Design review of a minibinder against a Cyanobium WD40 repeat protein

The binder covers a patch of strands and loops on a WD40 repeat domain-containing protein from an unclassified Cyanobium. A leucine and a tryptophan form the hydrophobic middle of this surface, flanked by prolines, further aromatic side chains, acidic groups and exposed backbone. All structures and outcomes described here are model predictions, and none comes from an experiment.

Target sequence, possibly a single domain of the protein: MALWQPDAAPGAQPLRAPTGSVGLVLAYAPFGDLLASGQMDRSLLLWPEAGQGRPWQFSGFPAKVRALAWSDQPGRLAPALAVASGDTVVLWQQRDRGERGWTPEPLLWHQRKVHDLAFAPGRPLLASASADGTVALWDSRGRLLQPLEGEGQGFQALAWRPDGLHLAAGGDQGRWWLWPVAVPGRERERRSGGAGFG

Starting binder, 88 residues: SKYTVEDLKNEKVLDKMMKDFRDDFNKNKDKMNEEDVKGYVRELREYLAMILKLPPKLKKKGEAWFMEMSAKLRPVMRGHIEKKMNEN

In silico complex, binder last:
Amino acid sequence: MALWQPDAAPGAQPLRAPTGSVGLVLAYAPFGDLLASGQMDRSLLLWPEAGQGRPWQFSGFPAKVRALAWSDQPGRLAPALAVASGDTVVLWQQRDRGERGWTPEPLLWHQRKVHDLAFAPGRPLLASASADGTVALWDSRGRLLQPLEGEGQGFQALAWRPDGLHLAAGGDQGRWWLWPVAVPGRERERRSGGAGFG
Amino acid sequence: SKYTVEDLKNEKVLDKMMKDFRDDFNKNKDKMNEEDVKGYVRELREYLAMILKLPPKLKKKGEAWFMEMSAKLRPVMRGHIEKKMNEN
Repeated sequence: MALWQPDAAPGAQPLRAPTGSVGLVLAYAPFGDLLASGQMDRSLLLWPEAGQGRPWQFSGFPAKVRALAWSDQPGRLAPALAVASGDTVVLWQQRDRGERGWTPEPLLWHQRKVHDLAFAPGRPLLASASADGTVALWDSRGRLLQPLEGEGQGFQALAWRPDGLHLAAGGDQGRWWLWPVAVPGRERERRSGGAGFG
Repeated sequence: SKYTVEDLKNEKVLDKMMKDFRDDFNKNKDKMNEEDVKGYVRELREYLAMILKLPPKLKKKGEAWFMEMSAKLRPVMRGHIEKKMNEN
């Protein structure tokens, strides 16, 4: 990975950070000066100091790390990070300063590949989309709140409205779904919108 | 898998499957290596895929069992992930 300094002189070399593997997905945390990188070698890299620090490497994921999402809500220190590797979602939370202060919470529900992750804007609420035909909703402690089903269709993509109260998901057969995610205790409405994106 | 979806539509068979899994997990939880953990995760996922095809009453029962077993397996999985973090 290469980092550019915006005020560098013409012809200046970028800062380069050795990764040792292909980076498949990158995401800056909304605060805390962290850059996350999901790697082909089944690792997650966290780069402190907006990518200028030494990377922290977390290994041992069951598959390539192809999906990341940062919460926009405050955590203990850094915002929470959700990571998808194969069928498994891992919620990473920093309890203490530094590399060793990160605690993983594996979240089990999905029986097939997780294709996308998204935190609801303004809420500590995570959605995960899977080929297993469900979108799972998780709270800030990693507890499953509800699986949302897609009538035999796998899910590929997620989008929250900016209000954090409506979730769209794209199906693998060209359909999309819209769920209102209202205050706790309200039923979520499914919408069969037809093939808008397929 | 030892059972089919049709087998699990019998509530006594579903109850037996859930009990046998729970008993085996409890017997081994303090001595699981990484491969053991992967095996339990795989089996849980296979049963969940079948449970989701069951009639509503049995589906609800199976989902509750899955959530119970997932919660019990989570700290064991966390421990193995953390161990790998420290091997670098």

The starting binder meets this surface with helices 3 and 4. Helix 3 lies over target L108, W109 and Q111, while helix 4 runs from target W109 and L144, across P106 and P104, to F58 and W92. Each mutant is made from the best design so far, called the baseline, and compared with it. Residues belong to the binder unless identified as the target's.

Mutant 1. R45K and M85I alter both contacting helices. R45 in helix 3 hydrogen-bonds to target T88 and the backbone of target D87 and H110, and M85 in helix 4 rests against target F58, W92 and P104. The calculation strongly disfavors the pair and gives no reliable placement of the binder. Lysine offers fewer hydrogen bonds than arginine, and isoleucine is shorter and stiffer than methionine, so either could be responsible.

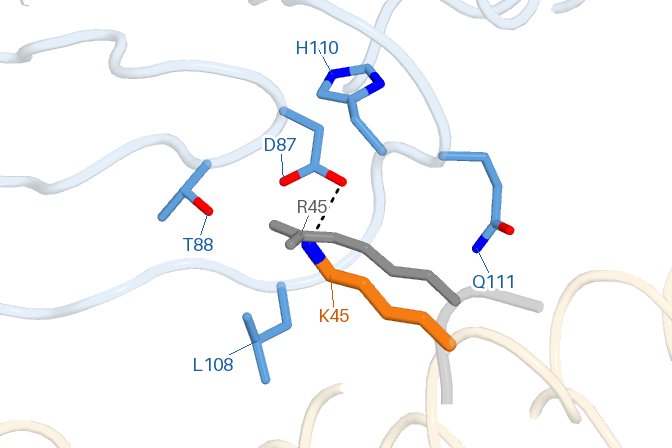
R45K is shown near target D87, T88, H110 and Q111, with the old side chain gray, the new one orange and target residues blue. In every panel, a dashed line is a polar contact in that particular model; the text follows the consensus of the predictions, so the two can differ.

Mutant 2. A49S changes a helix 3 residue that only grazes target Q111, and K84A shortens a helix 4 side chain lying against target G60. The mutant scores far below the baseline. Its position on the target is uncertain, and lost packing at 84 cannot be separated from added polarity at 49 as a possible cause.

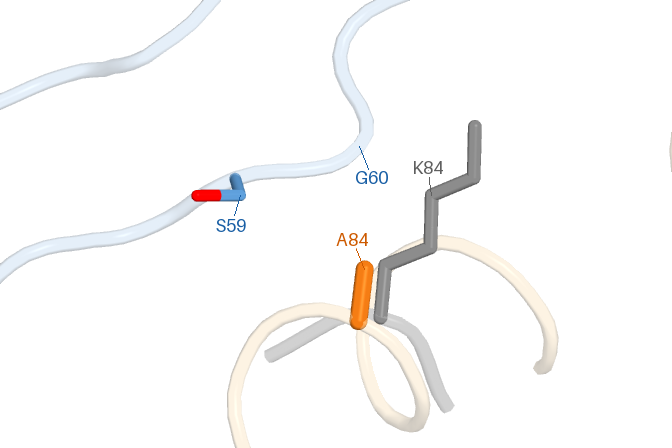
K84A is shown beside target S59 and G60.

Mutant 3. V13K places a charge in helix 2, where the valine has no lasting contact with the target. The substitution is predicted to impair binding. K13 also stays off the target, while R45 trades packing against target D87 and Q111 for polar bonds to them. These contacts do not explain the result, though lysine may disturb the binder's own fold.

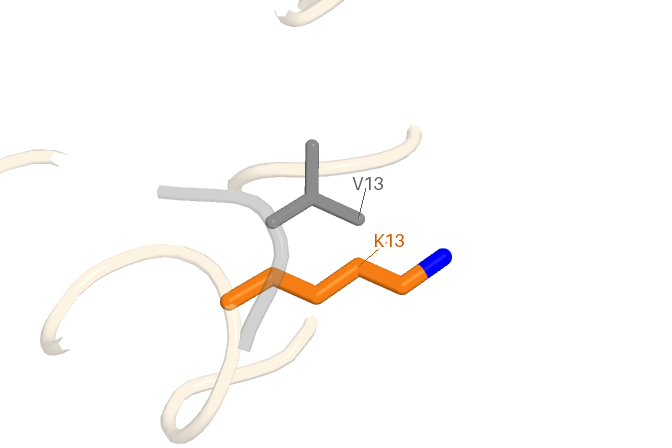
V13K is shown with no target residue near enough to draw.

Mutant 4. A49L enlarges the alanine near target Q111, and F66I replaces a helix 4 ring that sits on target L108 and W109. The modelled interface improves, and both substitutions enter the baseline. L49 reaches target W109 and E149, whereas I66 makes no persistent contact. The binder also shifts: K38 forms a salt bridge with target D87, V41 meets target W109, R42 meets target Q111, and R45 leaves target D87 and T88 for D132 and T134. Leucine covering the tryptophan is a plausible source of the gain, but neither substitution is tested alone.

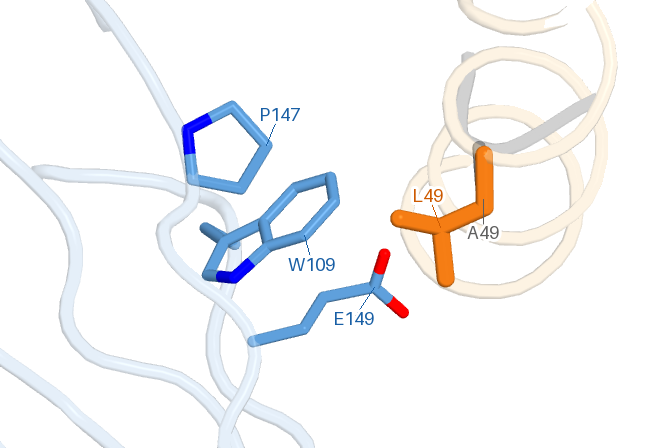
A49L is shown with target W109, P147 and E149, the old binder superimposed on the new pose.

Mutant 5. K38N replaces the helix 3 lysine paired with target D87, and E82Q neutralizes a helix 4 glutamate touching target P104. Together they are predicted to destabilize the complex severely. No dependable bound arrangement emerges. Loss of the salt bridge may matter, as may loss of the charge at 82.

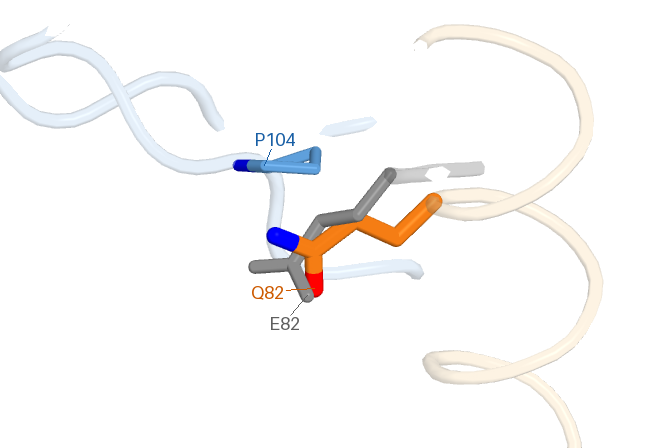
E82Q is shown next to target P104.

Mutant 6. R42Q is combined with E82Q. R42 in helix 3 lies along target Q111 and hydrogen-bonds to it, while E82 touches target P104. The modelled interface deteriorates sharply. Both glutamines keep their packing partners, but the hydrogen bond disappears and K84 leaves target G60. E82Q is shared with mutant 5, which raises suspicion of it without isolating its effect.

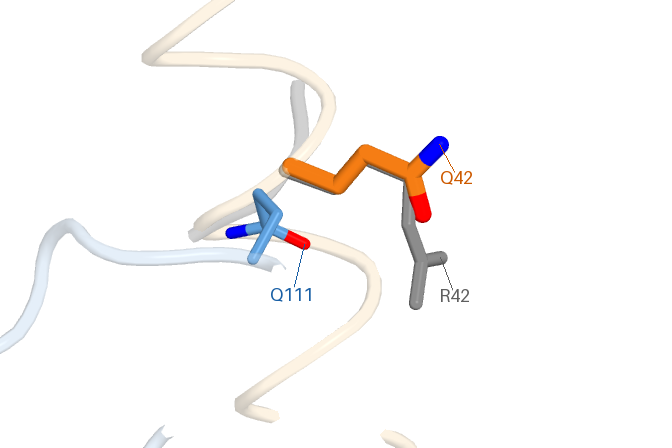
R42Q is shown next to target Q111.

Mutant 7. K84L and M85F change the end of helix 4, where K84 contacts target G60 and M85 contacts target F58 and W92. This mutant is strongly disfavored by the calculation. F85 spreads over target F58, S59, G60, F61 and W92, but L84 only skims the surface and R78 loses target P104. The rigid ring may fit less well than methionine despite its wider reach, or the lysine may be missed.

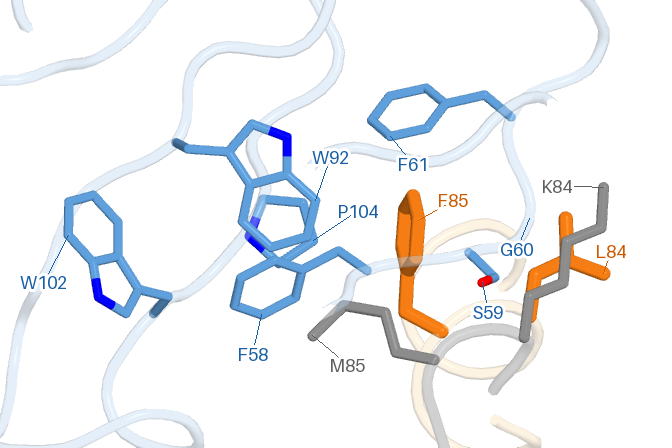
M85F and K84L are shown among target F58, S59, G60, F61, W92 and P104.

Mutant 8. L49T puts a small polar residue in place of the leucine lying on target W109 and E149. The substitution is predicted to impair binding greatly. T49 has no sustained target contact, R42 loses its packing against target Q111, and L52 leaves target P147. New hydrogen bonds from R45 and R74 to the target backbone do not compensate. As a single substitution, this suggests that position 49 needs hydrophobic reach in this pose, although threonine's poorer fit to helices may contribute.

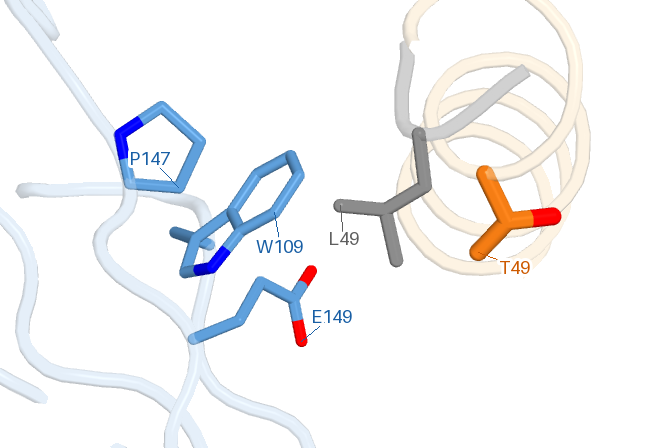
L49T is shown with target W109, P147 and E149.

Mutant 9. R45Q replaces an arginine that lies against target W109 and Q111, forms a salt bridge and a backbone hydrogen bond with target D132, and hydrogen-bonds to target T134. The mutant scores far below the baseline, and the binder cannot be placed with confidence. Glutamine is shorter and neutral, so it probably cannot span the tryptophan and also satisfy the acidic site.

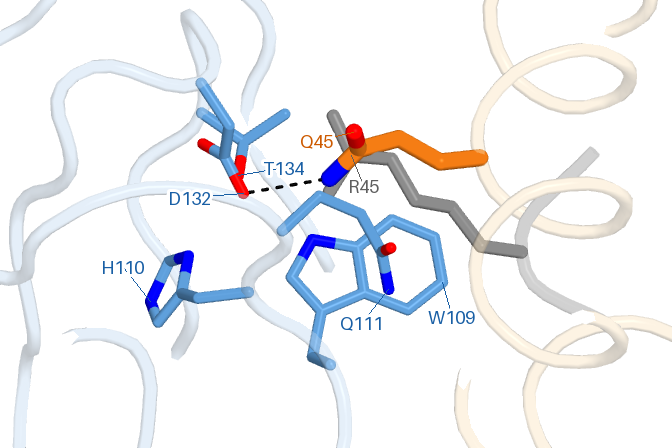
R45Q is shown with target W109, Q111, D132 and T134.

Mutant 10. R45N and R78L replace the arginine at target D132 and a helix 4 arginine that covers target P104 and P106 while pairing with target E105. A large destabilization of the complex is predicted, with no well-defined pose. Each substitution removes a positive charge facing an acidic group, and either might be enough.

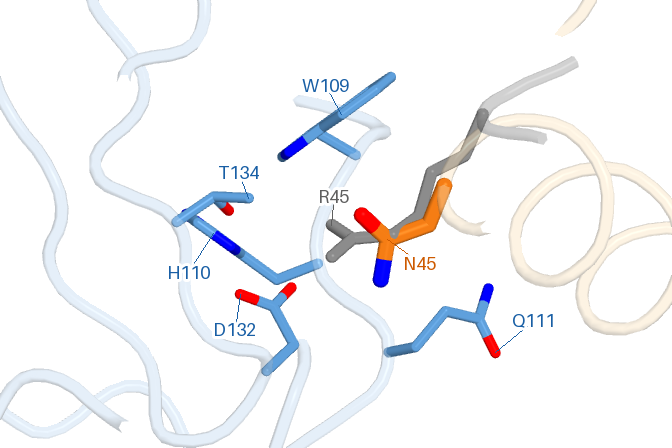
R45N is shown near target W109, H110, Q111, D132 and T134.

Mutant 11. R45W and R74H introduce rings where R45 pairs with target D132 and where R74, in helix 4, pairs with target E105 and touches target L108. The modelled interface deteriorates greatly. W45 keeps the arginine's neighbors and hydrogen-bonds to target D132, but has no charge for a salt bridge, and H74 makes only glancing contacts. The binder shifts, separating K38 from target D87 and L49 from target W109 and E149. Filling the site at 45 apparently does not make up for these losses.

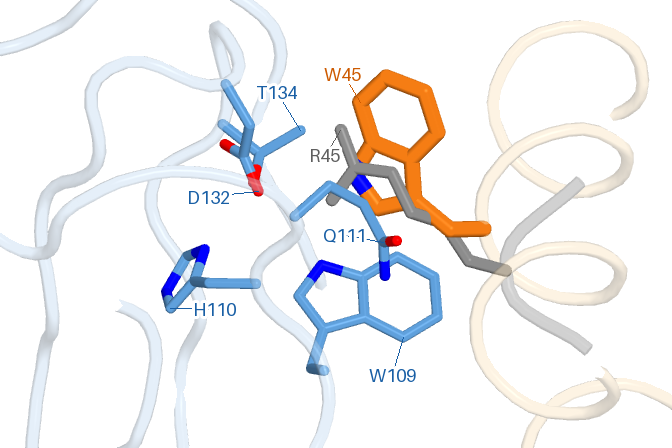
R45W is shown with target W109, Q111, D132 and T134.

Mutant 12. K38L and R45N neutralize the helix 3 residues that pair with target D87 and D132, respectively. The calculation heavily disfavors the combination and finds no convincing placement. The outcome fits a need for arginine at 45, but leaves the separate effect of K38L unknown.

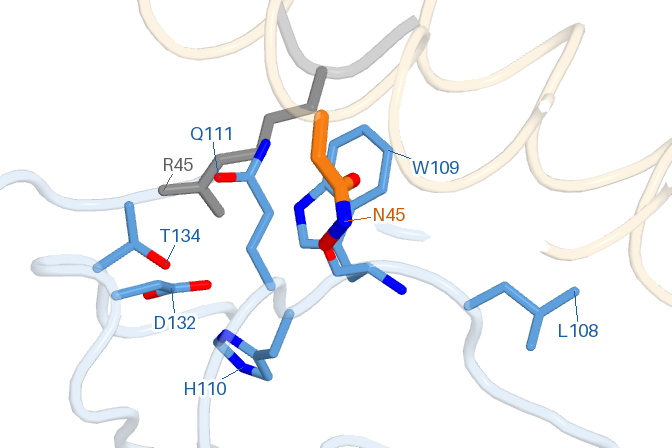
R45N is shown near target L108, W109, Q111, D132 and T134.

Mutant 13. R74I and R78K replace the arginines that share target E105, with R74 also against target L108 and R78 against target P104 and P106. Binding is predicted to be much impaired, and the geometry of the complex is unresolved. A positive charge at 78 is not sufficient here, perhaps because the charge at 74 matters, or because lysine covers the prolines less well.

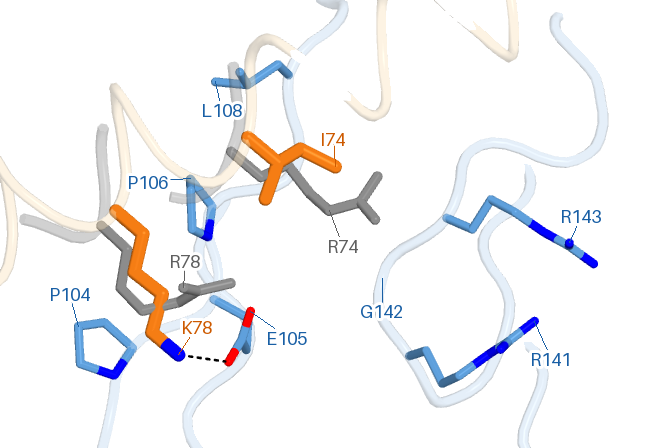
R74I and R78K are shown with target P104, E105, P106, L108 and G142.

Mutant 14. L52A trims a helix 3 leucine resting on target P147, and N88Q lengthens the terminal loop residue beside target S59. The pair scores far below the baseline. Neither new side chain holds a target contact, and L49 loses target W109 and E149, although R74 gains a hydrogen bond to the backbone of target G142. L52 may help seat its neighbor L49, but a contribution from N88Q cannot be excluded.

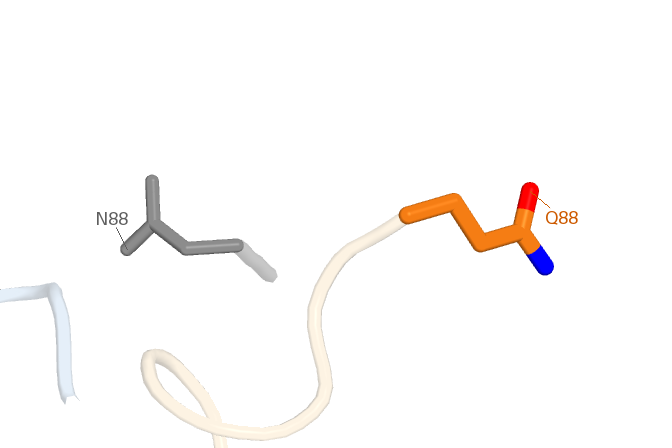
N88Q is shown with the old binder superimposed on the new pose and no target residue near enough to draw.

Mutant 15. M67Q puts an amide on helix 4, where the baseline methionine has no regular contact with the target. The substitution is predicted to stabilize the complex and is carried forward. Q67 hydrogen-bonds to the backbone of target L144. The likely benefit is that a side chain of similar size now supplies a polar partner for exposed loop backbone.

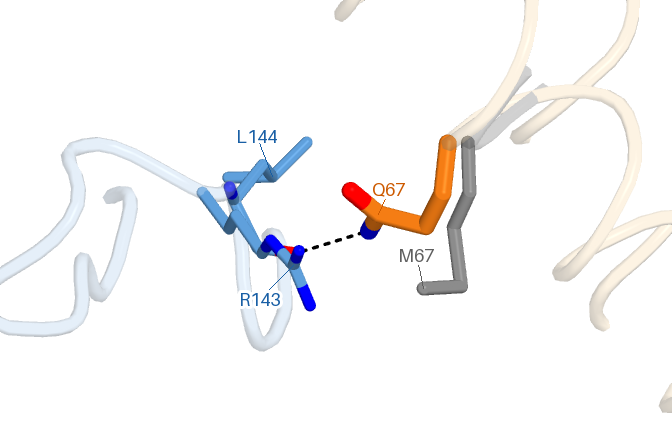
M67Q is shown beside target R143 and L144.

Mutant 16. K59R and I66F change helix 4 residues that both lack a consistent target contact, the latter restoring the starting phenylalanine. The calculation favors this mutant, which becomes the baseline. R59 stays off the target, while F66 settles against target W109 and L144. Q67 gains contact with target R143 and R74 with target G142. R45 picks up its hydrogen bond to target T134 again, and R42 loses its bond to target Q111. The ring's packing is the likelier explanation, though R59 may contribute indirectly.

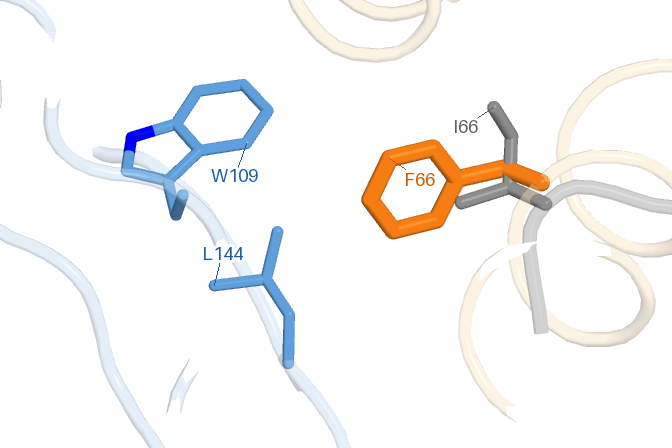
I66F is shown with target W109 and L144.

Mutant 17. I81M puts a flexible, unbranched side chain in place of the helix 4 isoleucine covering target P104 and P106. The mutant scores about level with the baseline, which is retained. M81 keeps target P106 and exchanges target P104 for V90, while K84 loses target G60. One hydrophobic contact seems roughly to offset another.

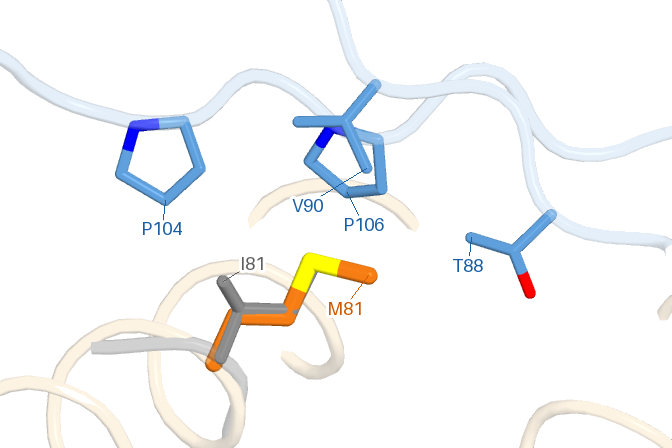
I81M is shown with target T88, V90, P104 and P106.

The best design is mutant 16, which differs from the start by A49L, K59R and M67Q. It scores far above the starting binder, and its interface is predicted with confidence.

Final binder: SKYTVEDLKNEKVLDKMMKDFRDDFNKNKDKMNEEDVKGYVRELREYLLMILKLPPKLRKKGEAWFQEMSAKLRPVMRGHIEKKMNEN

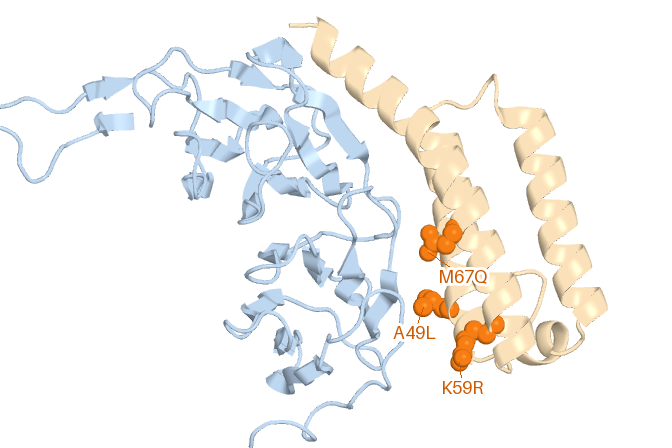
The final complex is shown with the target pale blue, the binder pale orange and the side chains that differ from the start as orange spheres.

The predictions favor a binder that surrounds target L108, W109, L144 and P147 with hydrophobic side chains, here V41, L48, L49, L52 and F66. The evidence is most direct for leucine at 49. Beside this patch they favor arginine at 45, long enough to lie along target W109 and charged to pair with target D132, and glutamine at 67 to meet the backbone of target L144.

Farther along helix 4, the favored design presents R74 and R78 to target E105, covers target P104 and P106 with M77 and I81, and sets M85 against target F58 and W92. Position 81 accepts methionine about as well as isoleucine. Support for the residues at 74, 78 and 85 is less direct, since they change only in double mutants.

The predictions argue most clearly against a short polar residue at 49 and against replacing R45, as every mutant carrying lysine, glutamine, asparagine or tryptophan there is strongly disfavored. With less certainty, they also argue against shortening L52, neutralizing E82, removing the arginines facing target E105, or altering K84 and M85 at the end of helix 4.